# Substitutions in a nanobody designed against a PaaI family thioesterase

The binder covered a surface of a Lactobacillaceae PaaI family thioesterase formed by the start of the target chain, the strand that follows it, and one face of a nearby helix. This surface mixed nonpolar side chains with charged residues and exposed backbone. All structures and binding outcomes described here were predicted, and none was measured.

Target sequence: MDLIKYLGIETIELTAQKVRLRLAVTPQVSQPAGLVHGGINCVLAETAASLGASYQLDKNQQAVGSQINTSHLCAVRQGWLWVQATPVRQGRRQEVWIARTYQKSPAETTSLSTVTLSIINST

Starting nanobody (VHH, 117 residues): QVQLQESGGGLVQPGGSLRLSCAASGSSISDSIVGWYRQAPGKQREPVAISQVGGNPNYAEPVKGRFTISRDNAQNKVYLQMNSLKPEDTAVYYCWLIGTSYYFKSWGQGTQVTVSS

A model of the two together, with the target as the first chain:
């Protein structure tokens, strides 16, 4: 079972310029004090950016995450946790995406990430 | 390598129905996100439908209530049932998949759907 399936991450929107995912907050994503573990924000951001970067690549190319920087801004306890990712730069060998997690709207950001992906040939 | 082959397109009158099929080889669709997009001449590709691994499918607003995405994991096929077709649905339809382990997307040749009287 892969991590995306294990966490129940759903793909809601997928284009080359915008990706939206969500997951339901359950105990398996929570830290001991009952809040969503901060690492879940990183998983959502990495996944959204990777899907977006992969969407327009040729079938012999792959996008592989090389760096993520995440600021955890607000605690999340229950409900749904969303991520929206949009590209900052889509170069030949490298893409950079910004990802925001949220519960109500992207403007009410619960975490902010930059995700760098390397574009490689998969042969 | 993953390969996709779309079929089932054709000419149909407004109000008619078509069922598109996508045969996948080289990877199992049971653990993949699969979907359809369409592209009309001179326009950008437009998302149509997404089928998750578990969970509810997602549809673009212009097709909600008229189109249904489904899959047959045993036959490794993805379907798009298109009902109440309109001239603006005229396009080449492409299926795609992203394996969760690889974050990649594969392209078939597409199948032409033409809706006109």
């Amino acid at each position: 079972m892969d991590l995306i399936k294990y966490l129940g991450i759903e793909t809601i929107e997928l284009t080359a310029q915008k990706v939206r995912l969500r997951l339901a907050v359950t105990p398996q994503v929570s830290q001991p004090a009952g809040l969503v573990h901060g690492g879940i924000n990183c998983v959502l951001a990495e996944t959204a950016a990777s899907l977006g970067a992969s969407y327009q690549l040729d079938k012999n190319q792959q996008a592989v995450g090389s760096q993520i920087n995440t600021s955890h801004l607000c605690a999340v306890r229950q409900g749904w946790l969303w991520v929206q990712a949009t590209p900052v730069r889509q170069g030949r060998r490298q893409e950079v995406w910004i990802a925001r997690t949220y519960q109500k709207s992207p403007a009410e950001t619960t975490s902010l990430s930059t995700v760098t992906l390397s574009i490689i040939n998969s042969t | 390598q993953v390969q996709l082959q779309e079929s089932g397109g054709g000419l149909v009158q407004p109000g008619g129905s078509l069922r598109l099929s996508c045969a996948a080889s080289g990877s199992s669709i049971s653990d993949s996100i699969v979907g359809w997009y369409r592209q009309a001449p001179g326009k950008q590709r437009e998302p149509v439908a997404i089928s998750q691994v578990g969970g509810n499918p997602n549809y673009a607003e212009p097709v909600k209530g008229r189109f249904t995405i489904s899959r047959d994991n045993a036959q490794n096929k993805v379907y798009l049932q298109m009902n109440s077709l309109k001239p603006e649905d005229t396009a080449v339809y492409y299926c795609w998949l992203i394996g969760t382990s690889y974050y990649f997307k594969s392209w078939g040749q597409g199948t032409q759907v033409t809706v006109s009287s």

Numbering ran sequentially along each chain and followed no antibody scheme. Initially, the binder's CDR1 formed a salt bridge from D31 to target K5, and CDR2 lay along target E10 to I12. CDR3 covered target L14 and the helix residues S50, L51, S54 and Y55, with the framework also reaching Y55. Each round was compared with the current lead, the best design up to that point.

## Round 1: Q52F

Q52F, in CDR2, ranked better than the starting design. The glutamine had rested against target E10 and hydrogen-bonded to the T11 backbone, whereas phenylalanine lay against target T11 and L14. The pose shifted: binder I33 gained target L14 and L51, W96 moved from target L14 to Y55, and W107 lost its bond to the target L57 backbone. Covering nonpolar surface probably outweighed the lost hydrogen bonds. This variant became the current lead.

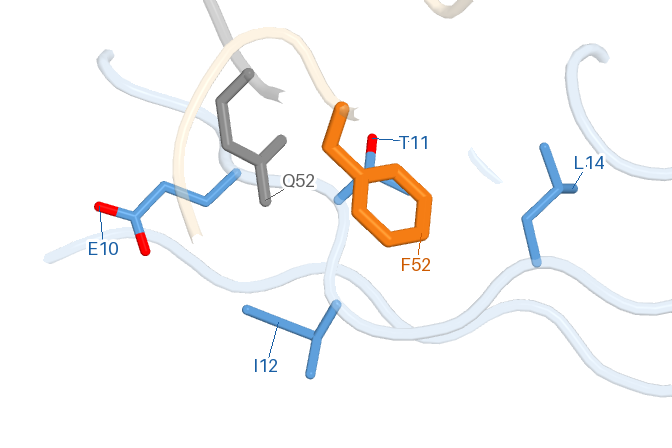
Q52F near target E10, T11, I12 and L14, with the old side chain in gray, the new one in orange and target residues in blue. Here and below, any dashes link polar atoms that lie close in one sampled model; some don't hold up in repeat predictions, and the text doesn't count them.

## Round 2: G54S + T100V

G54S + T100V left computed binding essentially unchanged. In CDR2, G54 had made no stable contact, and serine only grazed target E10 and T11. In CDR3, valine was as marginal to target D2 as threonine had been. Binder F104 and K105 gained contacts with target N60, to no evident benefit, and the pair was not kept.

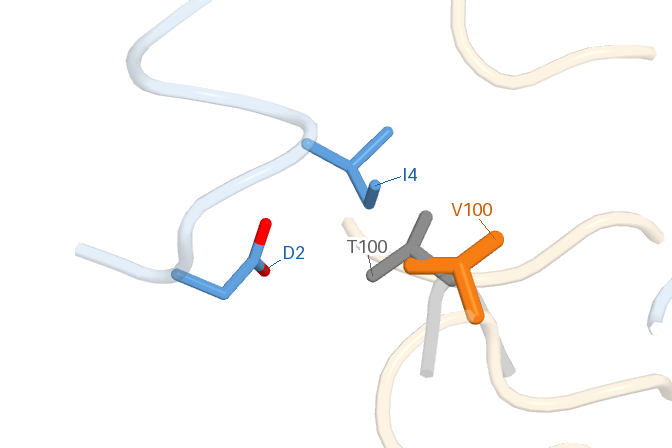
T100V beside target D2 and I4.

## Round 3: K105H

K105H, in CDR3, was computed to be strongly unfavorable. Lysine had lain against target Y55 and hydrogen-bonded to its backbone, but the histidine variant could not be placed reliably on the target. A shorter, stiffer side chain plausibly could not both cover the ring and reach the backbone. K105 stayed.

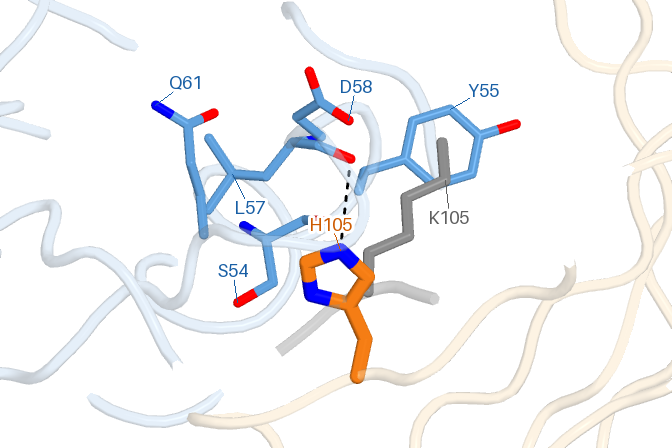
K105H with target S54, Y55, L57, D58 and Q61.

## Round 4: D31E

D31E, in CDR1, ranked level with the current lead and was not adopted. Aspartate had formed a salt bridge with target K5, while the longer glutamate held no lasting contact, and binder I33 lost target T11. The salt bridge therefore seemed to contribute little, as is common for exposed charge pairs.

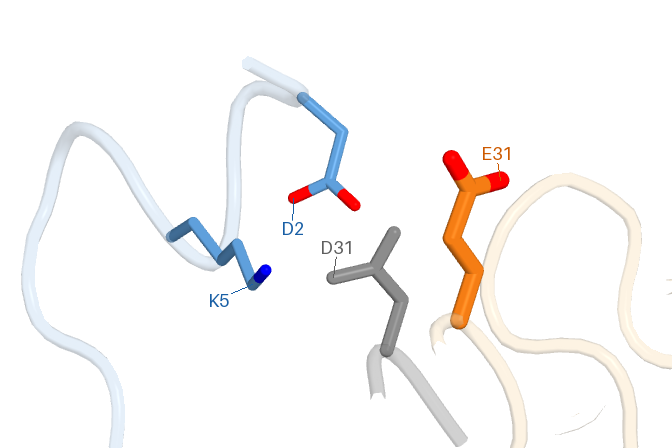
D31E near target D2 and K5.

## Round 5: F52L + F104R

F52L + F104R outperformed the current lead in silico and replaced it. Leucine in CDR2 contacted target T11 and I12, where phenylalanine had contacted T11 and L14. In CDR3, arginine lay against target Q62, as phenylalanine had. Binder T100 gained target D2, and W107 lost target L57. Leucine may have fitted the strand more closely, or arginine may have suited its polar neighbor, but neither substitution was tested alone.

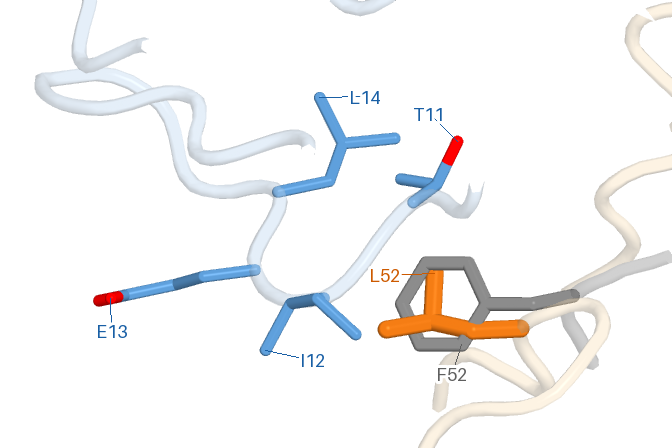
F52L against target T11, I12, E13 and L14.

## Round 6: T100V

T100V alone was computed to be neutral. The binder's threonine now hydrogen-bonded to target D2, and valine, similar in shape but lacking the hydroxyl, kept only the nonbonded contact. Binder V53 gained a backbone hydrogen bond with target T11, which may have offset the loss. Threonine was retained.

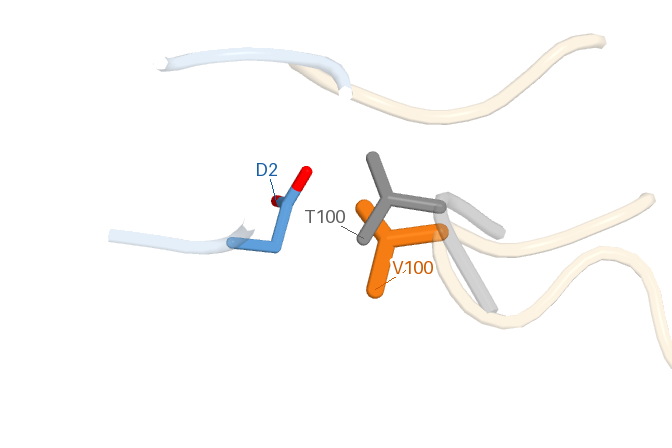
T100V next to target D2.

## Round 7: I98H + T100Q

With I98H + T100Q, both in CDR3, computed binding went down sharply. Isoleucine had covered target L51 and Y55, whereas histidine kept L51, lost Y55 and hydrogen-bonded to S54. Glutamine only brushed target D2, without the threonine's hydrogen bond. Binder W96 also lost target Y55, and Y102 and Y103 lost their backbone bonds to target S54, although K105 gained a bond to that residue's backbone. A polar ring on the nonpolar helix face was a likely cause, but its effect was not isolated. Both substitutions were dropped.

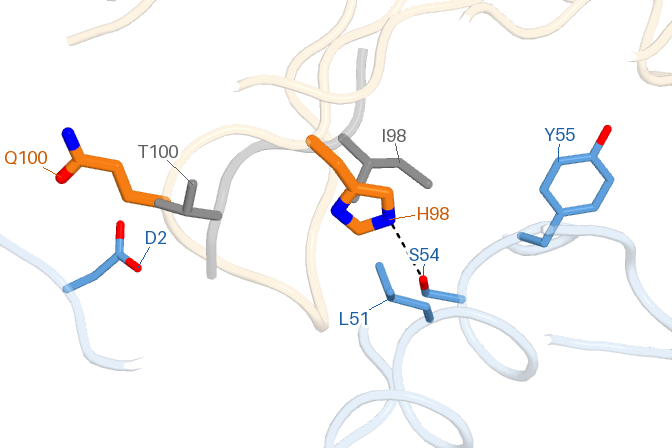
I98H + T100Q with target D2, L51, S54 and Y55.

## Round 8: R104P

R104P underperformed in silico and was discarded. Proline still touched target Q62, as arginine had, but the neighboring binder Y103 lost its backbone hydrogen bonds to target S54 and A63. Binder L52 also lost target I12. Proline's constrained backbone probably distorted this part of CDR3.

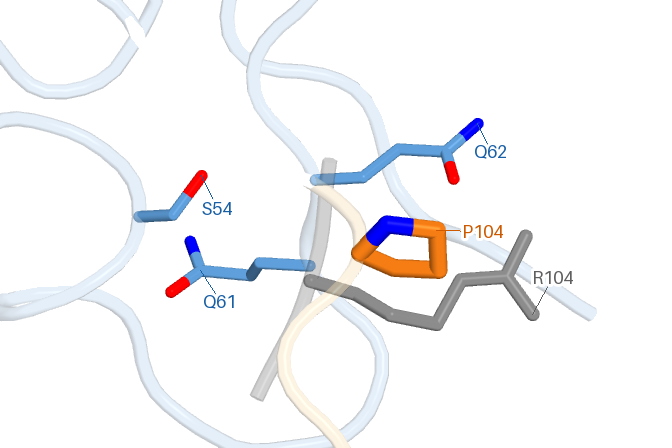
R104P near target S54, Q61 and Q62.

## Round 9: I50L

I50L, in CDR2, made no clear difference to the ranking. Isoleucine had contacted target Y55, and leucine contacted L14 instead. Trading one hydrophobic partner for another appeared to be an even exchange, and I50 was kept.

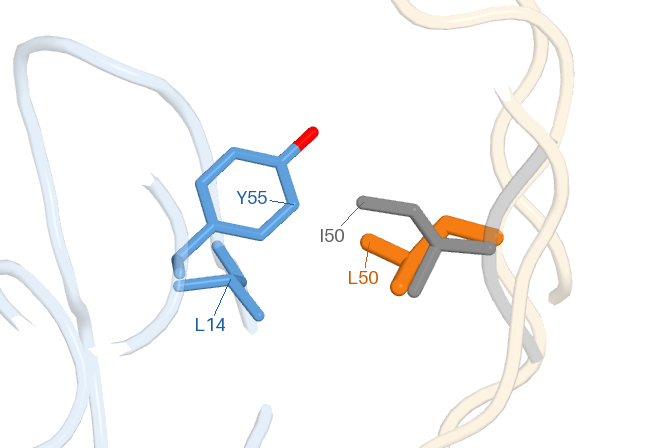
I50L with target L14 and Y55.

## Round 10: L52G

L52G was computed to be unfavorable. Leucine had covered target T11 and I12, while glycine scarcely reached T11. The pose shifted, with binder I33 losing target T11 and L14 and D31 losing close contact with target K5. New contacts from binder V53 and N58 did not compensate. The leucine, which stayed, seemed to help seat the binder on the strand.

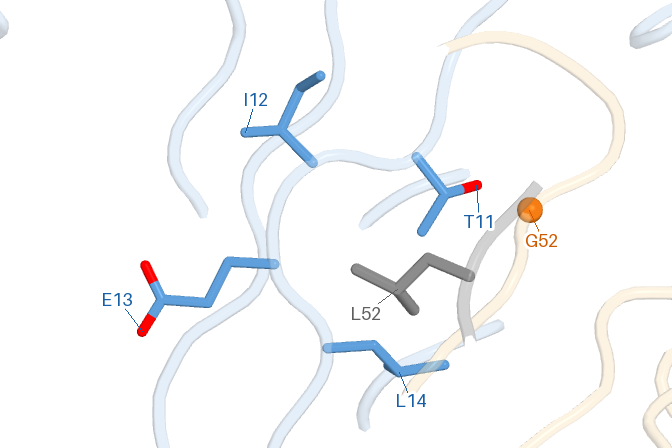
L52G beside target T11, I12, E13 and L14.

## Round 11: Y102D

Y102D, in CDR3, performed on a par with the current lead in silico and was not carried forward. Tyrosine had contacted target T47 and L51 and bonded to S54 through its backbone, whereas aspartate only grazed target Q62. Binder Y103 lost its bond to target A63 but moved against T47 and S50, perhaps standing in for the missing ring.

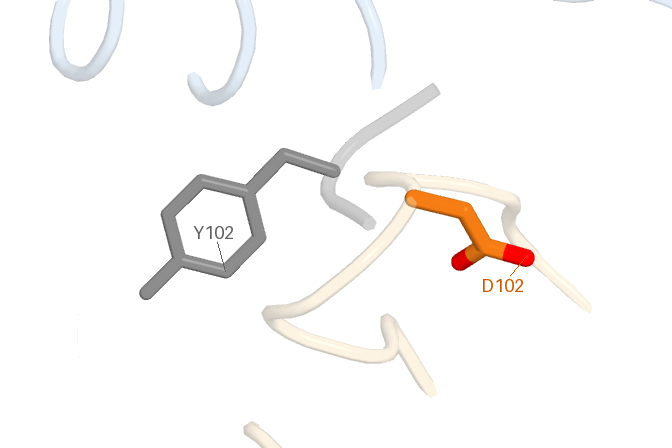
Y102D, with the old binder laid onto the new pose and no target residue close enough to be drawn.

## Round 12: K105S

K105S ranked worse and was set aside. Serine barely reached target S54 and replaced neither the lysine's contact with Y55 nor its bond to that backbone. Binder I98 also lost target Y55, and Y103 lost its backbone bond to target S54, despite gains at binder P47, N58 and W107. Together with the histidine result, this suggested that the position needed lysine's long aliphatic stem and terminal hydrogen-bond donor.

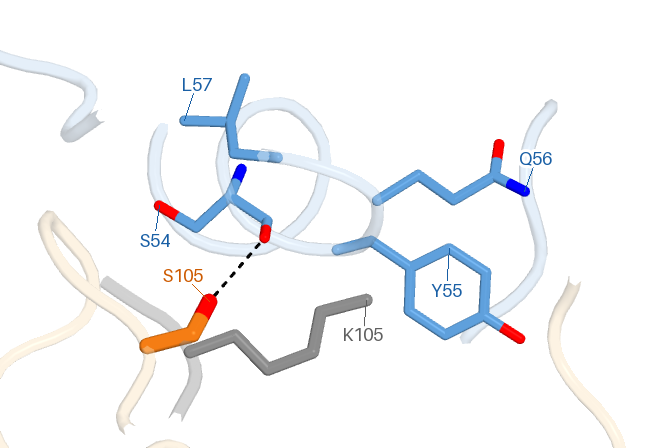
K105S with target S54, Y55, Q56 and L57.

## Round 13: D31L + L52Q

D31L + L52Q underperformed by a wide margin in silico and was not kept. The substitutions removed the aspartate paired with target K5 and the leucine covering target T11 and I12, and no dependable binding pose emerged. Earlier rounds pointed toward the loss of leucine, since the salt bridge had seemed dispensable. However, the starting design had docked with Q52, so D31L or the combination could also have been responsible.

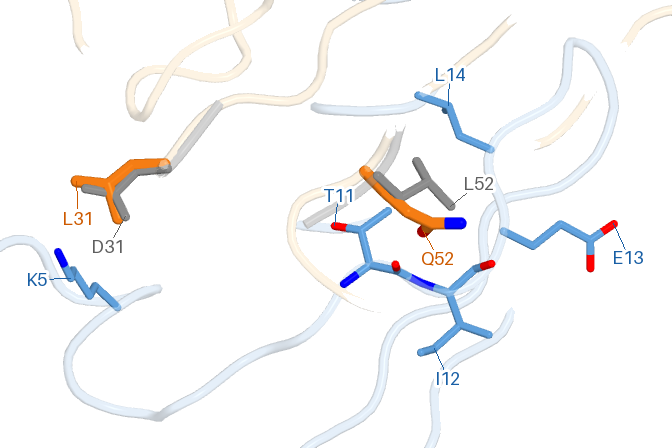
D31L + L52Q laid onto the earlier design's pose, with target K5, T11, I12, E13 and L14.

## Round 14: V53T

Computed binding went up with V53T, in CDR2. Valine had made only glancing contact with target T11, whereas threonine hydrogen-bonded to its backbone. Threonine keeps valine's branched shape while adding a hydroxyl, which probably suited the exposed polar groups of the strand. This variant became the current lead.

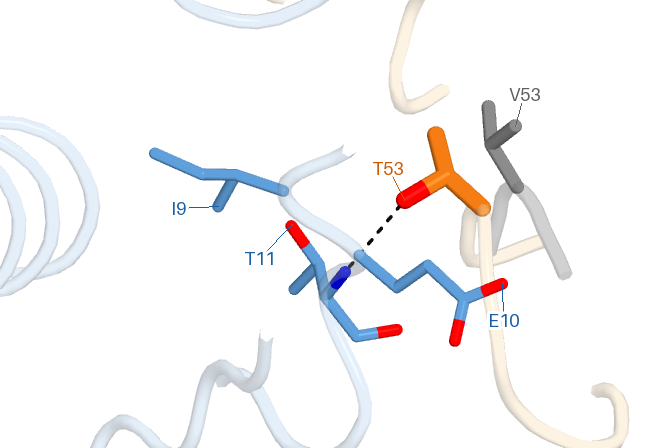
V53T near target I9, E10 and T11.

## Round 15: G54S + T100V

On the new lead, G54S + T100V ranked worse and was not adopted. Binder G54 now made a backbone hydrogen bond with target T11, which serine gave up for contact with E10. Valine again lost the hydrogen bond to target D2. Binder L52 lost target T11, while R104 gained a bond to target Q62. The same pair had been neutral before G54 engaged the strand, suggesting that its cost depended on that bond.

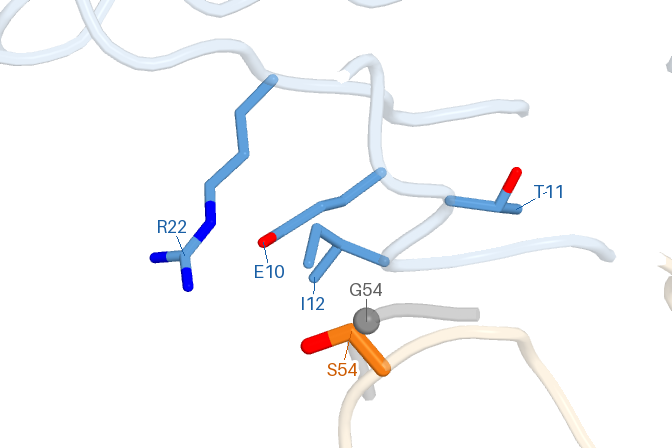
G54S with target E10, T11, I12 and R22.

## Round 16: N56E

N56E, in CDR2, left computed binding about where it was. Neither asparagine nor glutamate made a persistent contact with the target, so the added charge probably faced solvent. The current lead stood.

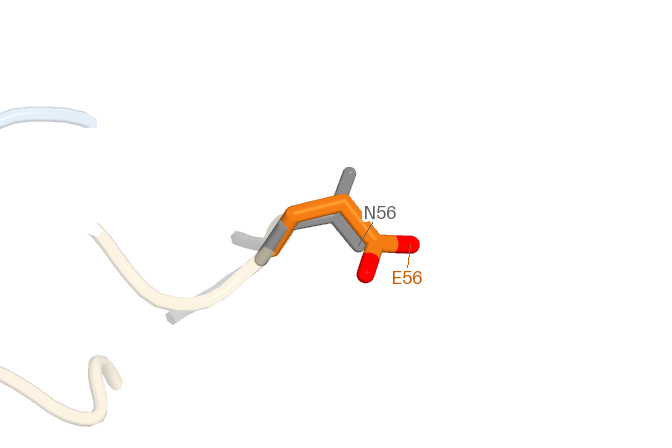
N56E, with no target residue close enough to be drawn.

## Round 17: Y103P

Y103P, in CDR3, was computed to be neutral and was not retained. Proline preserved the tyrosine's backbone hydrogen bond to target S54, presumably through the carbonyl, and lay against target S50 and L51. The bond to target D2 passed from binder T100 to S101. The backbone thus seemed to matter more here than the aromatic ring.

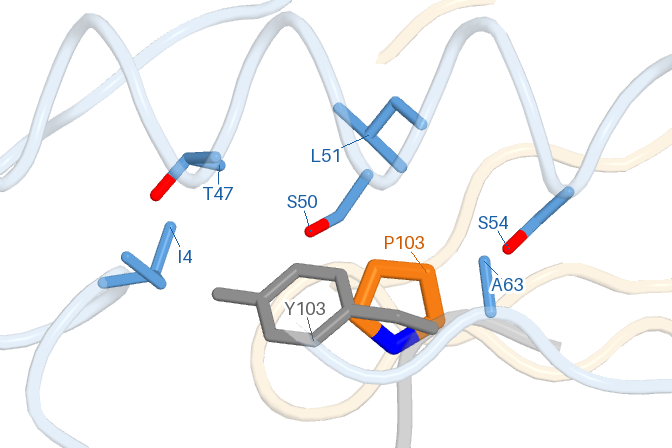
Y103P among target I4, T47, S50, L51, S54 and A63.

## Round 18: S101H

S101H ranked about the same as the current lead, which was kept. Neither side chain at this CDR3 position engaged the target consistently, which likely left room for the larger residue.

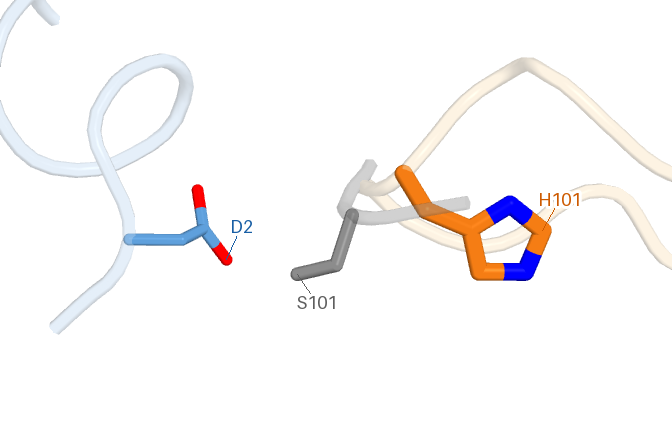
S101H near target D2.

## Round 19: G54S + G99S

G54S + G99S was computed to be unfavorable and was discarded. S54 in the binder lost the glycine's backbone bond with target T11 and only skimmed E10 and T11. Position 99 in CDR3 had no stable contact before or after, although binder T100 lost its bond to target D2 and Y103 gained target L51. The result again implicated G54S, but that substitution was never tested alone.

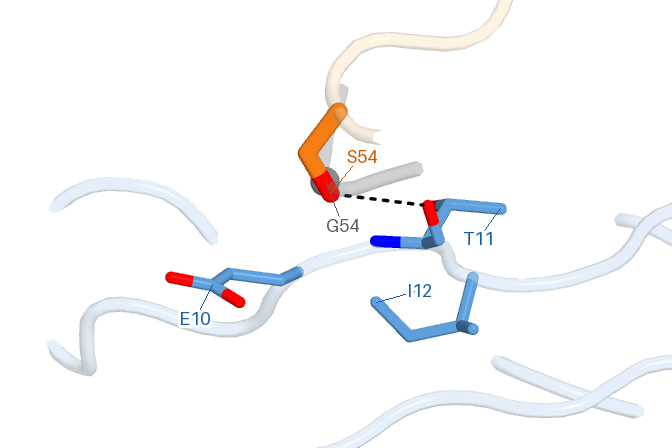
G54S beside target E10, T11 and I12.

## Final design

The best design came from round 14 and carried Q52L + V53T + F104R relative to the start. It ranked far better than the starting nanobody, although its predicted interface was only moderately confident.

Final sequence: QVQLQESGGGLVQPGGSLRLSCAASGSSISDSIVGWYRQAPGKQREPVAISLTGGNPNYAEPVKGRFTISRDNAQNKVYLQMNSLKPEDTAVYYCWLIGTSYYRKSWGQGTQVTVSS

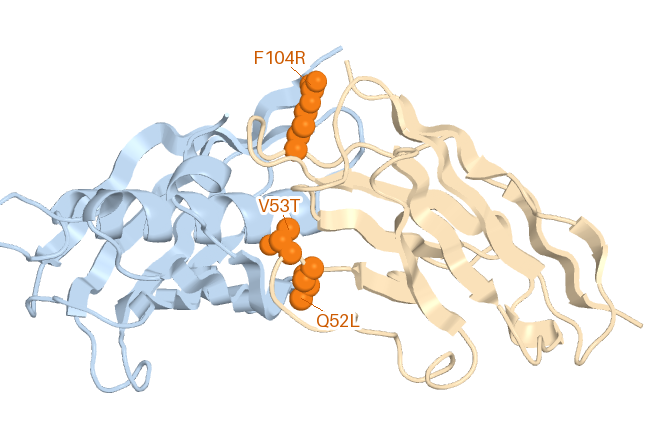
The whole final complex, with the target in pale blue, the binder in pale orange and the side chains that differ from the start as orange spheres.

## What the predictions favored

Along the target strand from T11 to L14, the predictions favored a hydrophobic side chain at binder position 52, with leucine in the best design and I33 and I50 covering target L14. They also favored threonine at 53 and, less certainly, glycine at 54, both hydrogen-bonded to the target T11 backbone.

On the helix, they favored nonpolar cover of target L51 and Y55, supplied by binder W96 and I98, and the long lysine at 105. The backbone bond from binder position 103 to target S54 was lost in several variants that ranked worse, and appeared worth preserving. R104 lay against target Q62, though its individual benefit was unresolved. Binder positions 31, 56 and 100 to 103 each tolerated at least one substitution.

The predictions argued against glycine at 52, proline at 104, and histidine or serine at 105. On evidence from paired substitutions only, they also disfavored histidine at 98, a return to glutamine at 52, and serine at 54 once that position was bonded to the strand.